The target is DUF302 domain-containing protein from Polyangiaceae, and the binder is a 75-residue minibinder.

Target sequence: MKEHNRLRIERLTARYARRIEETRPTAEAEFLREFDALRERVLRPQMEEFAGELRKAGHAPRLVFDEGHGRPSIELALGLREATATRNVVGFCVIRWTGYPLQVLAYLEVNPTPFDLDRFARPADVSPERVEQLLVEAIEQILVCNAP

Starting binder, the first parent sequence: SEPSETSRRLAERFEKKLREYEEQYKALGAPEEFKELKKEQKRRIKEYLKDPKAFKPAIETLYKIKMKAQRIAEQ

A model of the two together, with the target as the first chain:
Amino acid sequence: MKEHNRLRIERLTARYARRIEETRPTAEAEFLREFDALRERVLRPQMEEFAGELRKAGHAPRLVFDEGHGRPSIELALGLREATATRNVVGFCVIRWTGYPLQVLAYLEVNPTPFDLDRFARPADVSPERVEQLLVEAIEQILVCNAP
Amino acid sequence: SEPSETSRRLAERFEKKLREYEEQYKALGAPEEFKELKKEQKRRIKEYLKDPKAFKPAIETLYKIKMKAQRIAEQ
């Protein structure tokens, strides 16, 4: 390789490195990355634990990720044996409104009607203890609504 | 019988949402549009505290309040 070609390649790779550095995450990208961490470290493990209990009771629970294209989310679909054709879920998602900061929404649905359980300004505000409380409350209420 | 802890907490959530919508209707210049909906939701919350199976009517009324506020805001 000729020396001037080596120097051209070195300048191009340095330019790409500067461009990568200049595209560091914005505040919104940081929020979304923090939500992904919350989802994998807290929400998913707890939802799997409750799913295990629902399976022991004969239900067919499922975890569903990213319901809808522009809405990062995780939800536990209860898969109730007595209500197989209905949507009964508890979940957490990112809410985005024009001109407003991103938030985390905890929600439930008892087919087809949604209900907001709580809102959080940042993913870091969502404690493991609060998640357990919300999941228990939502699951209990959904089971009561679907009891014979 | 006494409402469960879950029912009490969710009823408090219903009451909080109702207060938030009342302020939203006032900000939209339509407090009169909220009056009968507020009465209906208060009744649904009371029924829910007596019978947790009445949860679905309570969330349906709250959803109706939300949809009406959106229609007013779009006018």
């Amino acid at each position: 390789m000729k020396e001037h070609n080596r120097l051209r390649i070195e300048r191009l790779t340095a330019r790409y490195a500067r461009r990568i550095e200049e595209t560091r995450p914005t505040a919104e990208a940081e929020f979304l990355r923090e939500f992904d961490a919350l989802r994998e470290r807290v929400l998913r493990p707890q939802m799997e634990e409750f799913a295990g209990e629902l399976r022991k009771a004969g239900h067919a629970p499922r975890l569903v990720f990213d319901e809808g294209h522009g809405r990062p989310s995780i939800e536990l679909a209860l898969g109730l044996r007595e209500a197989t054709a209905t949507r009964n879920v508890v979940g957490f998602c990112v809410i985005r409104w024009t001109g407003y900061p991103l938030q985390v929404l905890a929600y439930l649905e008892v087919n087809p009607t949604p209900f907001d359980l709580d809102r959080f300004a940042r993913p870091a505000d969502v404690s493991p203890e609060r998640v357990e409380q919300l999941l228990v409350e939502a699951i209990e209420q959904i089971l009561v609504c679907n009891a014979p | 019988s006494e409402p469960s802890e879950t029912s009490r907490r969710l009823a408090e959530r219903f009451e909080k949402k109702l207060r938030e919508y009342e302020e939203q209707y006032k900000a939209l210049g339509a407090p009169e549009e909220f009056k009968e909906l507020k009465k209906e939701q208060k009744r649904r919350i009371k029924e829910y505290l007596k019978d947790p199976k009445a949860f679905k009517p309570a969330i349906e009324t709250l959803y109706k309040i939300k949809m009406k506020a959106q229609r007013i805001a779009e006018q």

Structures and outcomes here are computed, not measured: the effect of each substitution is inferred from how a structure prediction model rates the interface.

Does changing Y to P at position 48 together with K to M at position 56 leave binding unchanged? No, predicted binding goes down, and by a large margin, so the parent sequence stays. In the parent, Y48 on the binder's second helix lies against the target's Q141 and hydrogen-bonds to it, while K56 on the third helix hydrogen-bonds to the backbone of the target's N111. The model cannot place this mutant reliably, so its new contacts can't be read. Proline tends to disrupt helices, which makes Y48P a plausible culprit, but the pair doesn't separate the two.

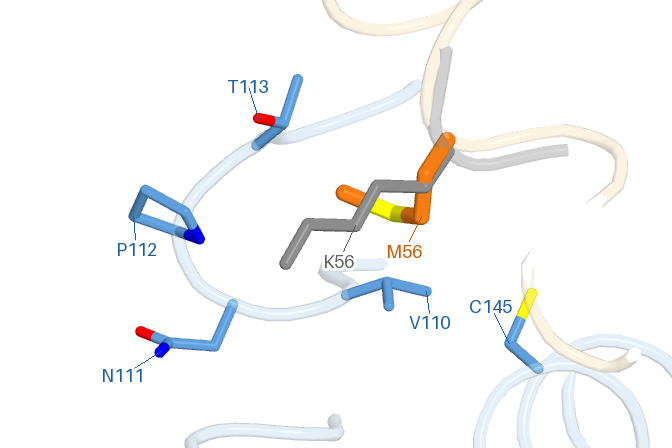
K to M at position 56, laid onto the parent's pose, near target residues V110, N111, P112, T113 and C145; old side chain gray, new one orange, target blue. Each close-up shows one of several predicted models, with close polar atoms joined by dashes; the text goes by what most predictions agree on, which may be fewer bonds.

Does K to E at position 53 give this binder better affinity for the target than the parent sequence has? No, much poorer predicted affinity, and the parent is kept. K53 sits in a loop of the binder, where its side chain hydrogen-bonds to the backbone of the target's P148. With glutamate there, the model no longer settles on a dependable arrangement. The likely problem is the charge, which flips from positive to negative at this spot.

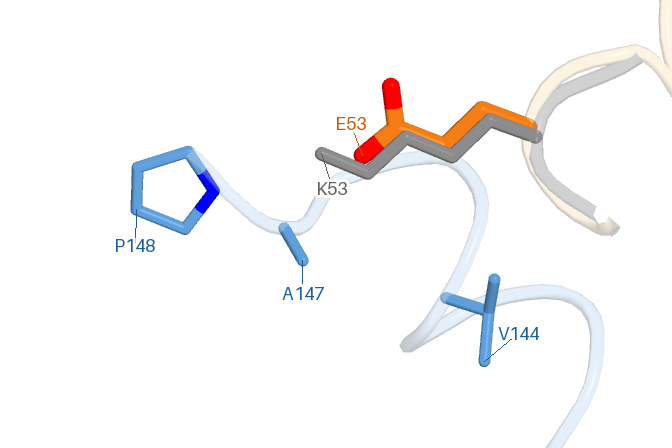
K to E at position 53, laid onto the parent's pose, with target residues V144, A147 and P148.

I only have budget for variants that improve binding. Does E to Q at position 60 qualify? It doesn't; predicted binding is flat, and the parent sequence carries on. E60, on the binder's third helix, only grazes the target's T113, and Q60 keeps no lasting contact at all. A side chain that does so little at the interface can presumably lose its charge at little cost.

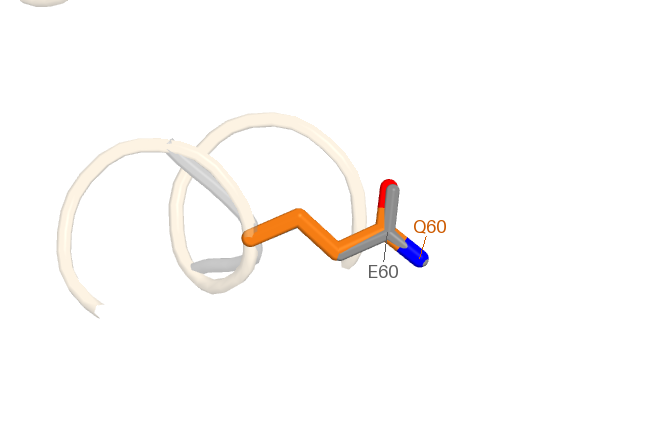
E to Q at position 60, with the old binder laid onto the new pose; no target residue is close enough to be drawn.

Does combining K to E at position 53 with E to K at position 60 leave binding unchanged? No, predicted binding goes down sharply, and the parent stays in place. K53 again gives up its hydrogen bond to the backbone of the target's P148, and E60 its slight touch on T113, with no trustworthy pose to show what replaces them. K53E alone is already predicted to be very harmful, so it probably accounts for much of the loss here. Whether E60K adds to it can't be told.

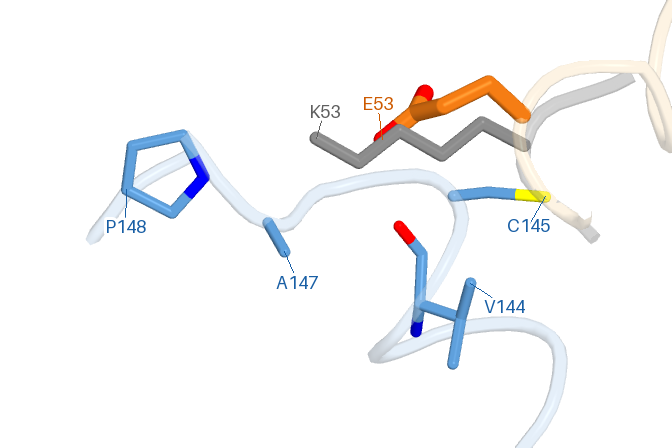
K to E at position 53, laid onto the parent's pose, with target residues V144, C145, A147 and P148.

Does F to R at position 14 with F to Y at position 55 give this binder better affinity for the target than the parent sequence has? No, far poorer predicted affinity, and the parent is retained. Both phenylalanines do greasy work: F14 on the first helix rests against the target's F115, and F55 on the third helix touches the target's L108, V110, F115, Q141 and C145. The mutant's own contacts are too uncertain to read. Arginine brings a charge and tyrosine a polar hydroxyl to largely hydrophobic surroundings, so either could hurt, and the pair doesn't say which does.

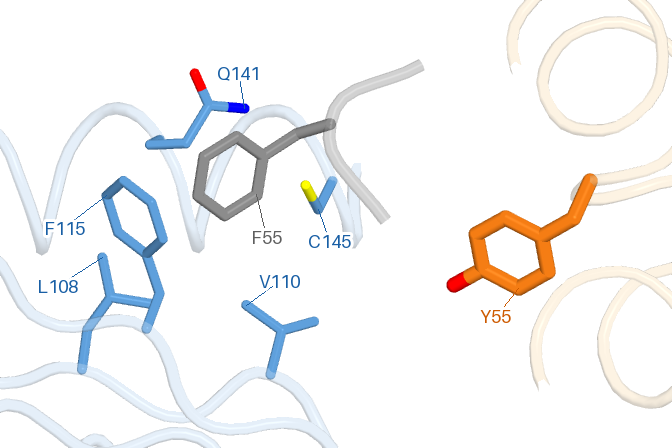
F to Y at position 55, laid onto the parent's pose, with target residues L108, V110, F115, Q141 and C145.

Is a variant budget well spent on F to D at position 14, if only improvements count? It doesn't qualify; predicted binding goes down heavily, and the parent sequence remains. This mutant tests position 14 by itself. F14 lies against the target's F115, and aspartate would put a small, negatively charged group beside that aromatic ring. The mismatch in polarity is the likely reason, though the model offers no reliable pose to confirm it.

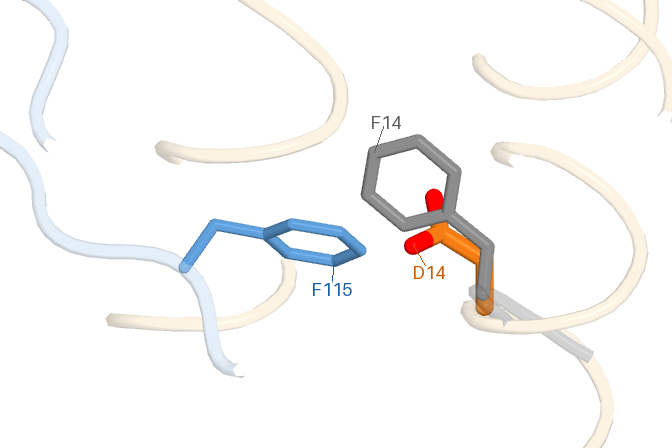
F to D at position 14, laid onto the parent's pose, with target residue F115.

Does changing R to K at position 9 and P to F at position 52 leave binding unchanged? No, predicted binding goes down a great deal, so the parent is kept. R9, on the first helix, contacts the target's Q133 and E137 and forms a salt bridge with E137. P52, in a loop, touches V144 and hydrogen-bonds to Q141 through its own backbone. Lysine keeps the positive charge, while phenylalanine is much bulkier than proline, which casts more suspicion on position 52. The mutant's pose is too uncertain to settle it.

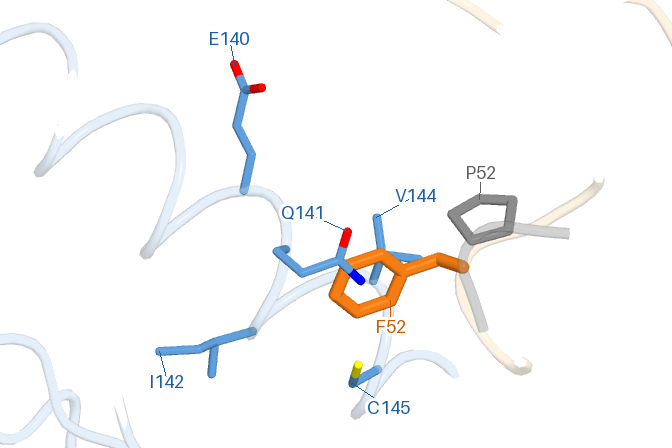
P to F at position 52, laid onto the parent's pose, with target residues E140, Q141, I142, V144 and C145.

Does K to Q at position 17 with Y to E at position 63 give this binder better affinity for the target than the parent sequence has? Yes, better predicted affinity, and this mutant becomes the new parent sequence. K17, on the first helix, has a salt bridge with the target's D116 but also sits near the like-charged R119. Q17 swaps the salt bridge for a hydrogen bond to D116's backbone and ends the repulsion. On the third helix, Y63 rests on the target's P114, whereas E63 only skims T113 and P114. Relief from the like charge may explain the gain, but the two substitutions arrive together and neither can claim it.

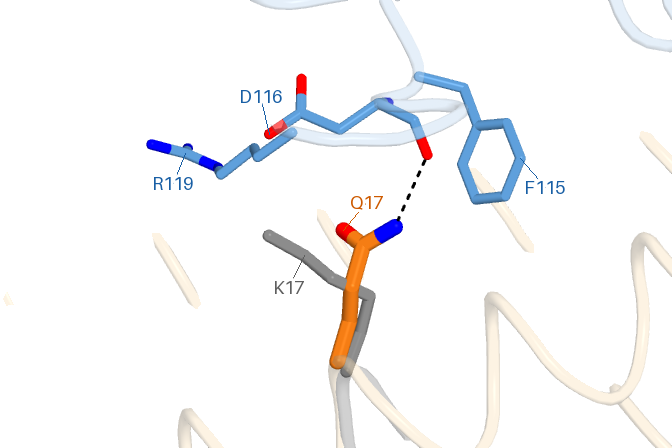
K to Q at position 17, with target residues F115, D116 and R119.

I only have budget for variants that improve binding. Does K to L at position 56 qualify? It doesn't; predicted binding is flat, and the parent sequence stays. K56 lies along the target's V110 and hydrogen-bonds to the backbone of N111. L56 loses that bond but keeps V110 and gains contact with N111 itself. Greasy contact seems to make up for the lost polar one. That also hints that K56 was not the main trouble when it changed along with Y48, though methionine is not leucine and the parent has since changed.

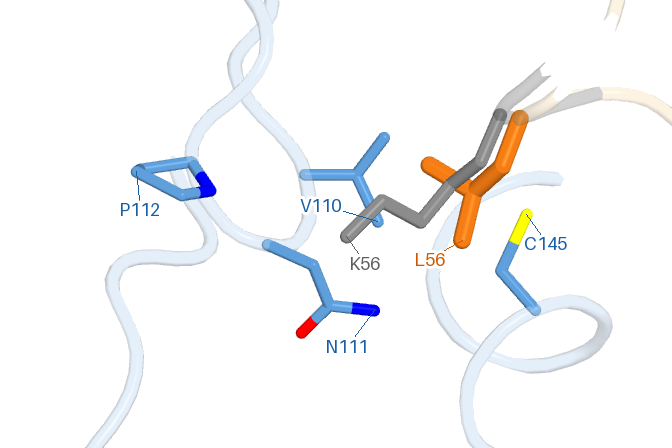
K to L at position 56, with target residues V110, N111, P112 and C145.

Does changing Q to M at position 17 and P to D at position 52 leave binding unchanged? No, predicted binding goes down by a wide margin, and the parent holds. Q17's side chain hydrogen-bonds to the backbone of the target's D116, which nonpolar methionine is poorly suited to replace. P52 loses its place against V144 and its backbone hydrogen bond to Q141, as far as an unreliable pose lets anyone judge. Either change could be to blame.

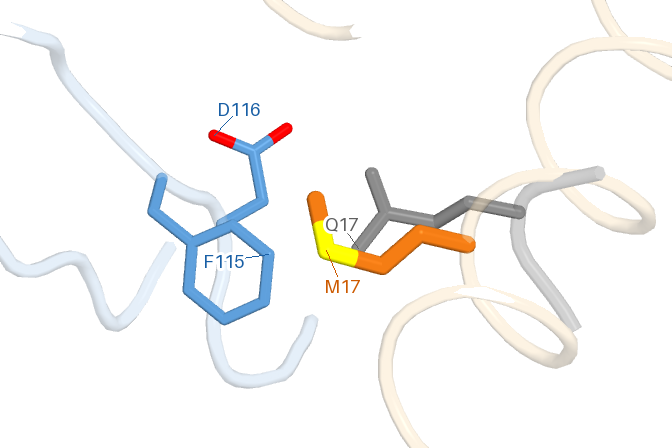
Q to M at position 17, with target residues F115 and D116.

Does R to H at position 9 with F to M at position 55 give this binder better affinity for the target than the parent sequence has? No, plainly poorer predicted affinity, so the parent is kept. H9 hydrogen-bonds to the target's Q133 and E137 but gives up R9's salt bridge with E137. M55 still reaches L108, F115 and Q141 but lets go of V110 and C145. The weaker charge pairing and the thinner greasy contact both fit the loss, and their shares can't be separated.

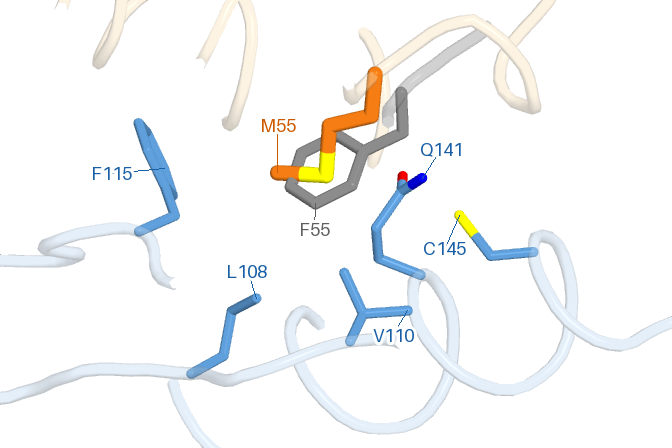
F to M at position 55, with target residues L108, V110, F115, Q141 and C145.

If only improvements are worth paying for, does L to N at position 10 qualify? It qualifies; predicted binding goes up, and this mutant becomes the parent sequence. L10, on the first helix, leans on the target's Q141, while N10 makes only light contact with F115, L117 and Q141. Elsewhere, K56 now also touches N111, and E63 sits more firmly on P114. Leucine's one partner here is polar, so little greasy contact is given up, but the contacts don't really explain why the prediction improves.

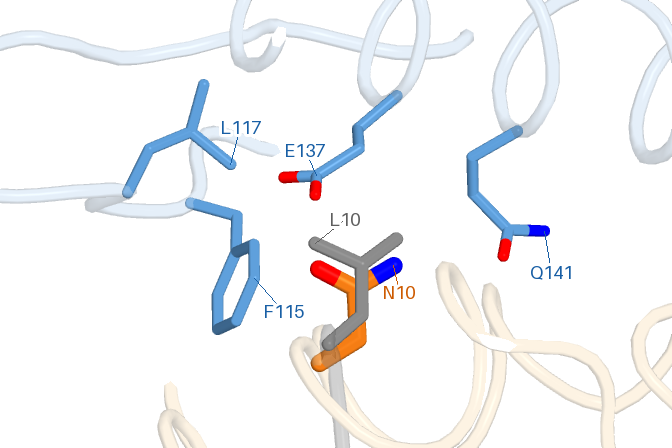
L to N at position 10, with target residues F115, L117, E137 and Q141.

Does combining F to L at position 55 with E to D at position 60 leave binding unchanged? No, predicted binding goes down steeply, and the parent stays. L55 keeps the target's Q141 and C145 but loses L108, V110 and F115. D60 gains a hydrogen bond to T113, K56 picks up V110 and a hydrogen bond to T113, and N10 settles against F115. These gains don't rescue the mutant. Leucine is smaller than phenylalanine and not aromatic, a likely reason for the loss, though D60 can't be cleared.

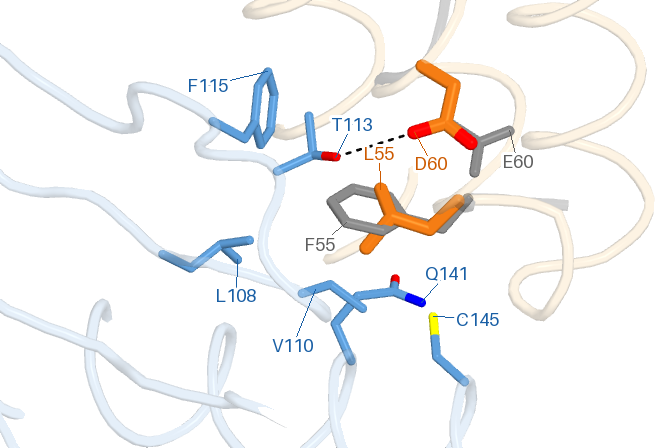
F to L at position 55 and E to D at position 60, with target residues L108, V110, T113, F115, Q141 and C145.

Does P to Y at position 52 give this binder better affinity for the target than the parent sequence has? No, much poorer predicted affinity, and the parent remains. Y52 keeps the backbone hydrogen bond to the target's Q141 but loses V144. The effects spread: R9 no longer rests on E137, K56 drops its hydrogen bond to N111's backbone, and L62 leaves F115, while Q17 gains contact with D116 and E63 with T113. Tyrosine is far larger than proline, so crowding is a reasonable guess.

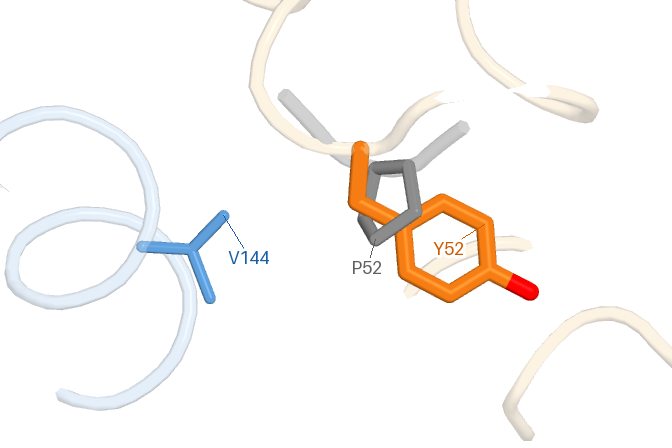
P to Y at position 52, with target residue V144.

I only have budget for variants that improve binding. Does E to Y at position 63 qualify? It doesn't; predicted binding is flat, and the parent sequence carries on. Y63 touches the target's T113 as well as P114, but K56 loses its contact with N111. Position 63 seems to accept either a charged or an aromatic side chain. This hints that K17Q did more than Y63E when the two arrived together, though the background now includes N10.

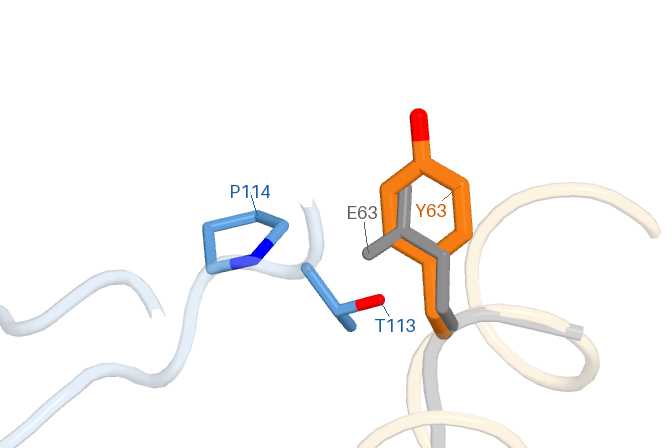
E to Y at position 63, with target residues T113 and P114.

Does changing F to I at position 14 and K to M at position 53 leave binding unchanged? Yes, about unchanged by prediction, so the parent sequence stays. I14 still rests against the target's F115, in keeping with its being hydrophobic. M53 loses the hydrogen bond to P148's backbone and only brushes V144 and A147, while E60 moves into fuller contact with T113. The net result is flat, though one substitution could be masking the other.

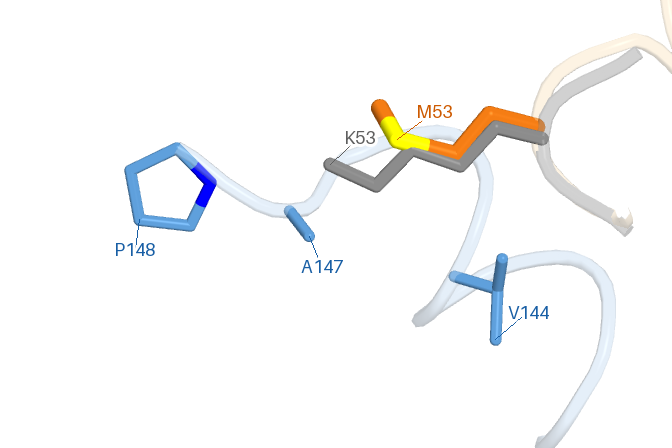
K to M at position 53, with target residues V144, A147 and P148.

The best design overall is therefore the one carrying Q17, E63 and N10, predicted to be far better than the starting binder: SEPSETSRRNAERFEKQLREYEEQYKALGAPEEFKELKKEQKRRIKEYLKDPKAFKPAIETLEKIKMKAQRIAEQ

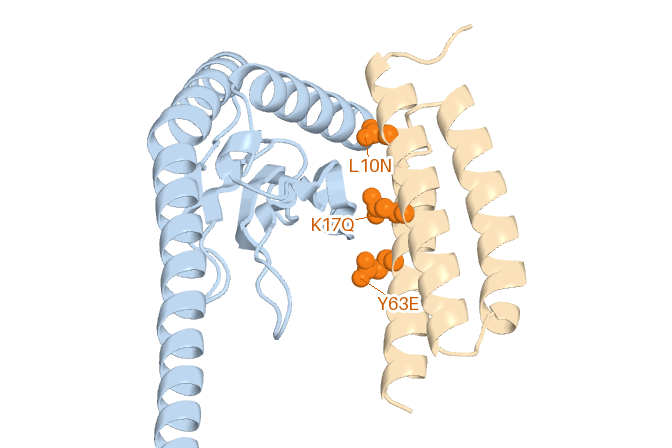
The whole final complex, target pale blue and binder pale orange, with the side chains that differ from the start as orange spheres.

What does this target want from a binder, as far as the predictions go? They favor a hydrophobic side chain at position 14, facing the target's F115: aspartate alone is very costly there, while isoleucine passes in a pair. They favor phenylalanine at 55, among L108, V110, F115, Q141 and C145; tyrosine, methionine and leucine all come with losses, but always beside a second substitution. Proline looks best at 52, since tyrosine alone is very harmful and phenylalanine and aspartate fare no better in pairs. Arginine at 9 suits E137, though it too is tested only in pairs.

At 17, a polar, uncharged glutamine that reaches D116's backbone without crowding R119 appears to help, and at 10, asparagine is favored over leucine. Avoid a negative charge at 53; lysine is the safe choice, and methionine seems tolerable. Positions 56, 60 and 63 are more forgiving, at least for leucine, glutamine and tyrosine respectively. T6, R13, I59 and L62 also touch the target, but they are never varied, so their importance remains an open question.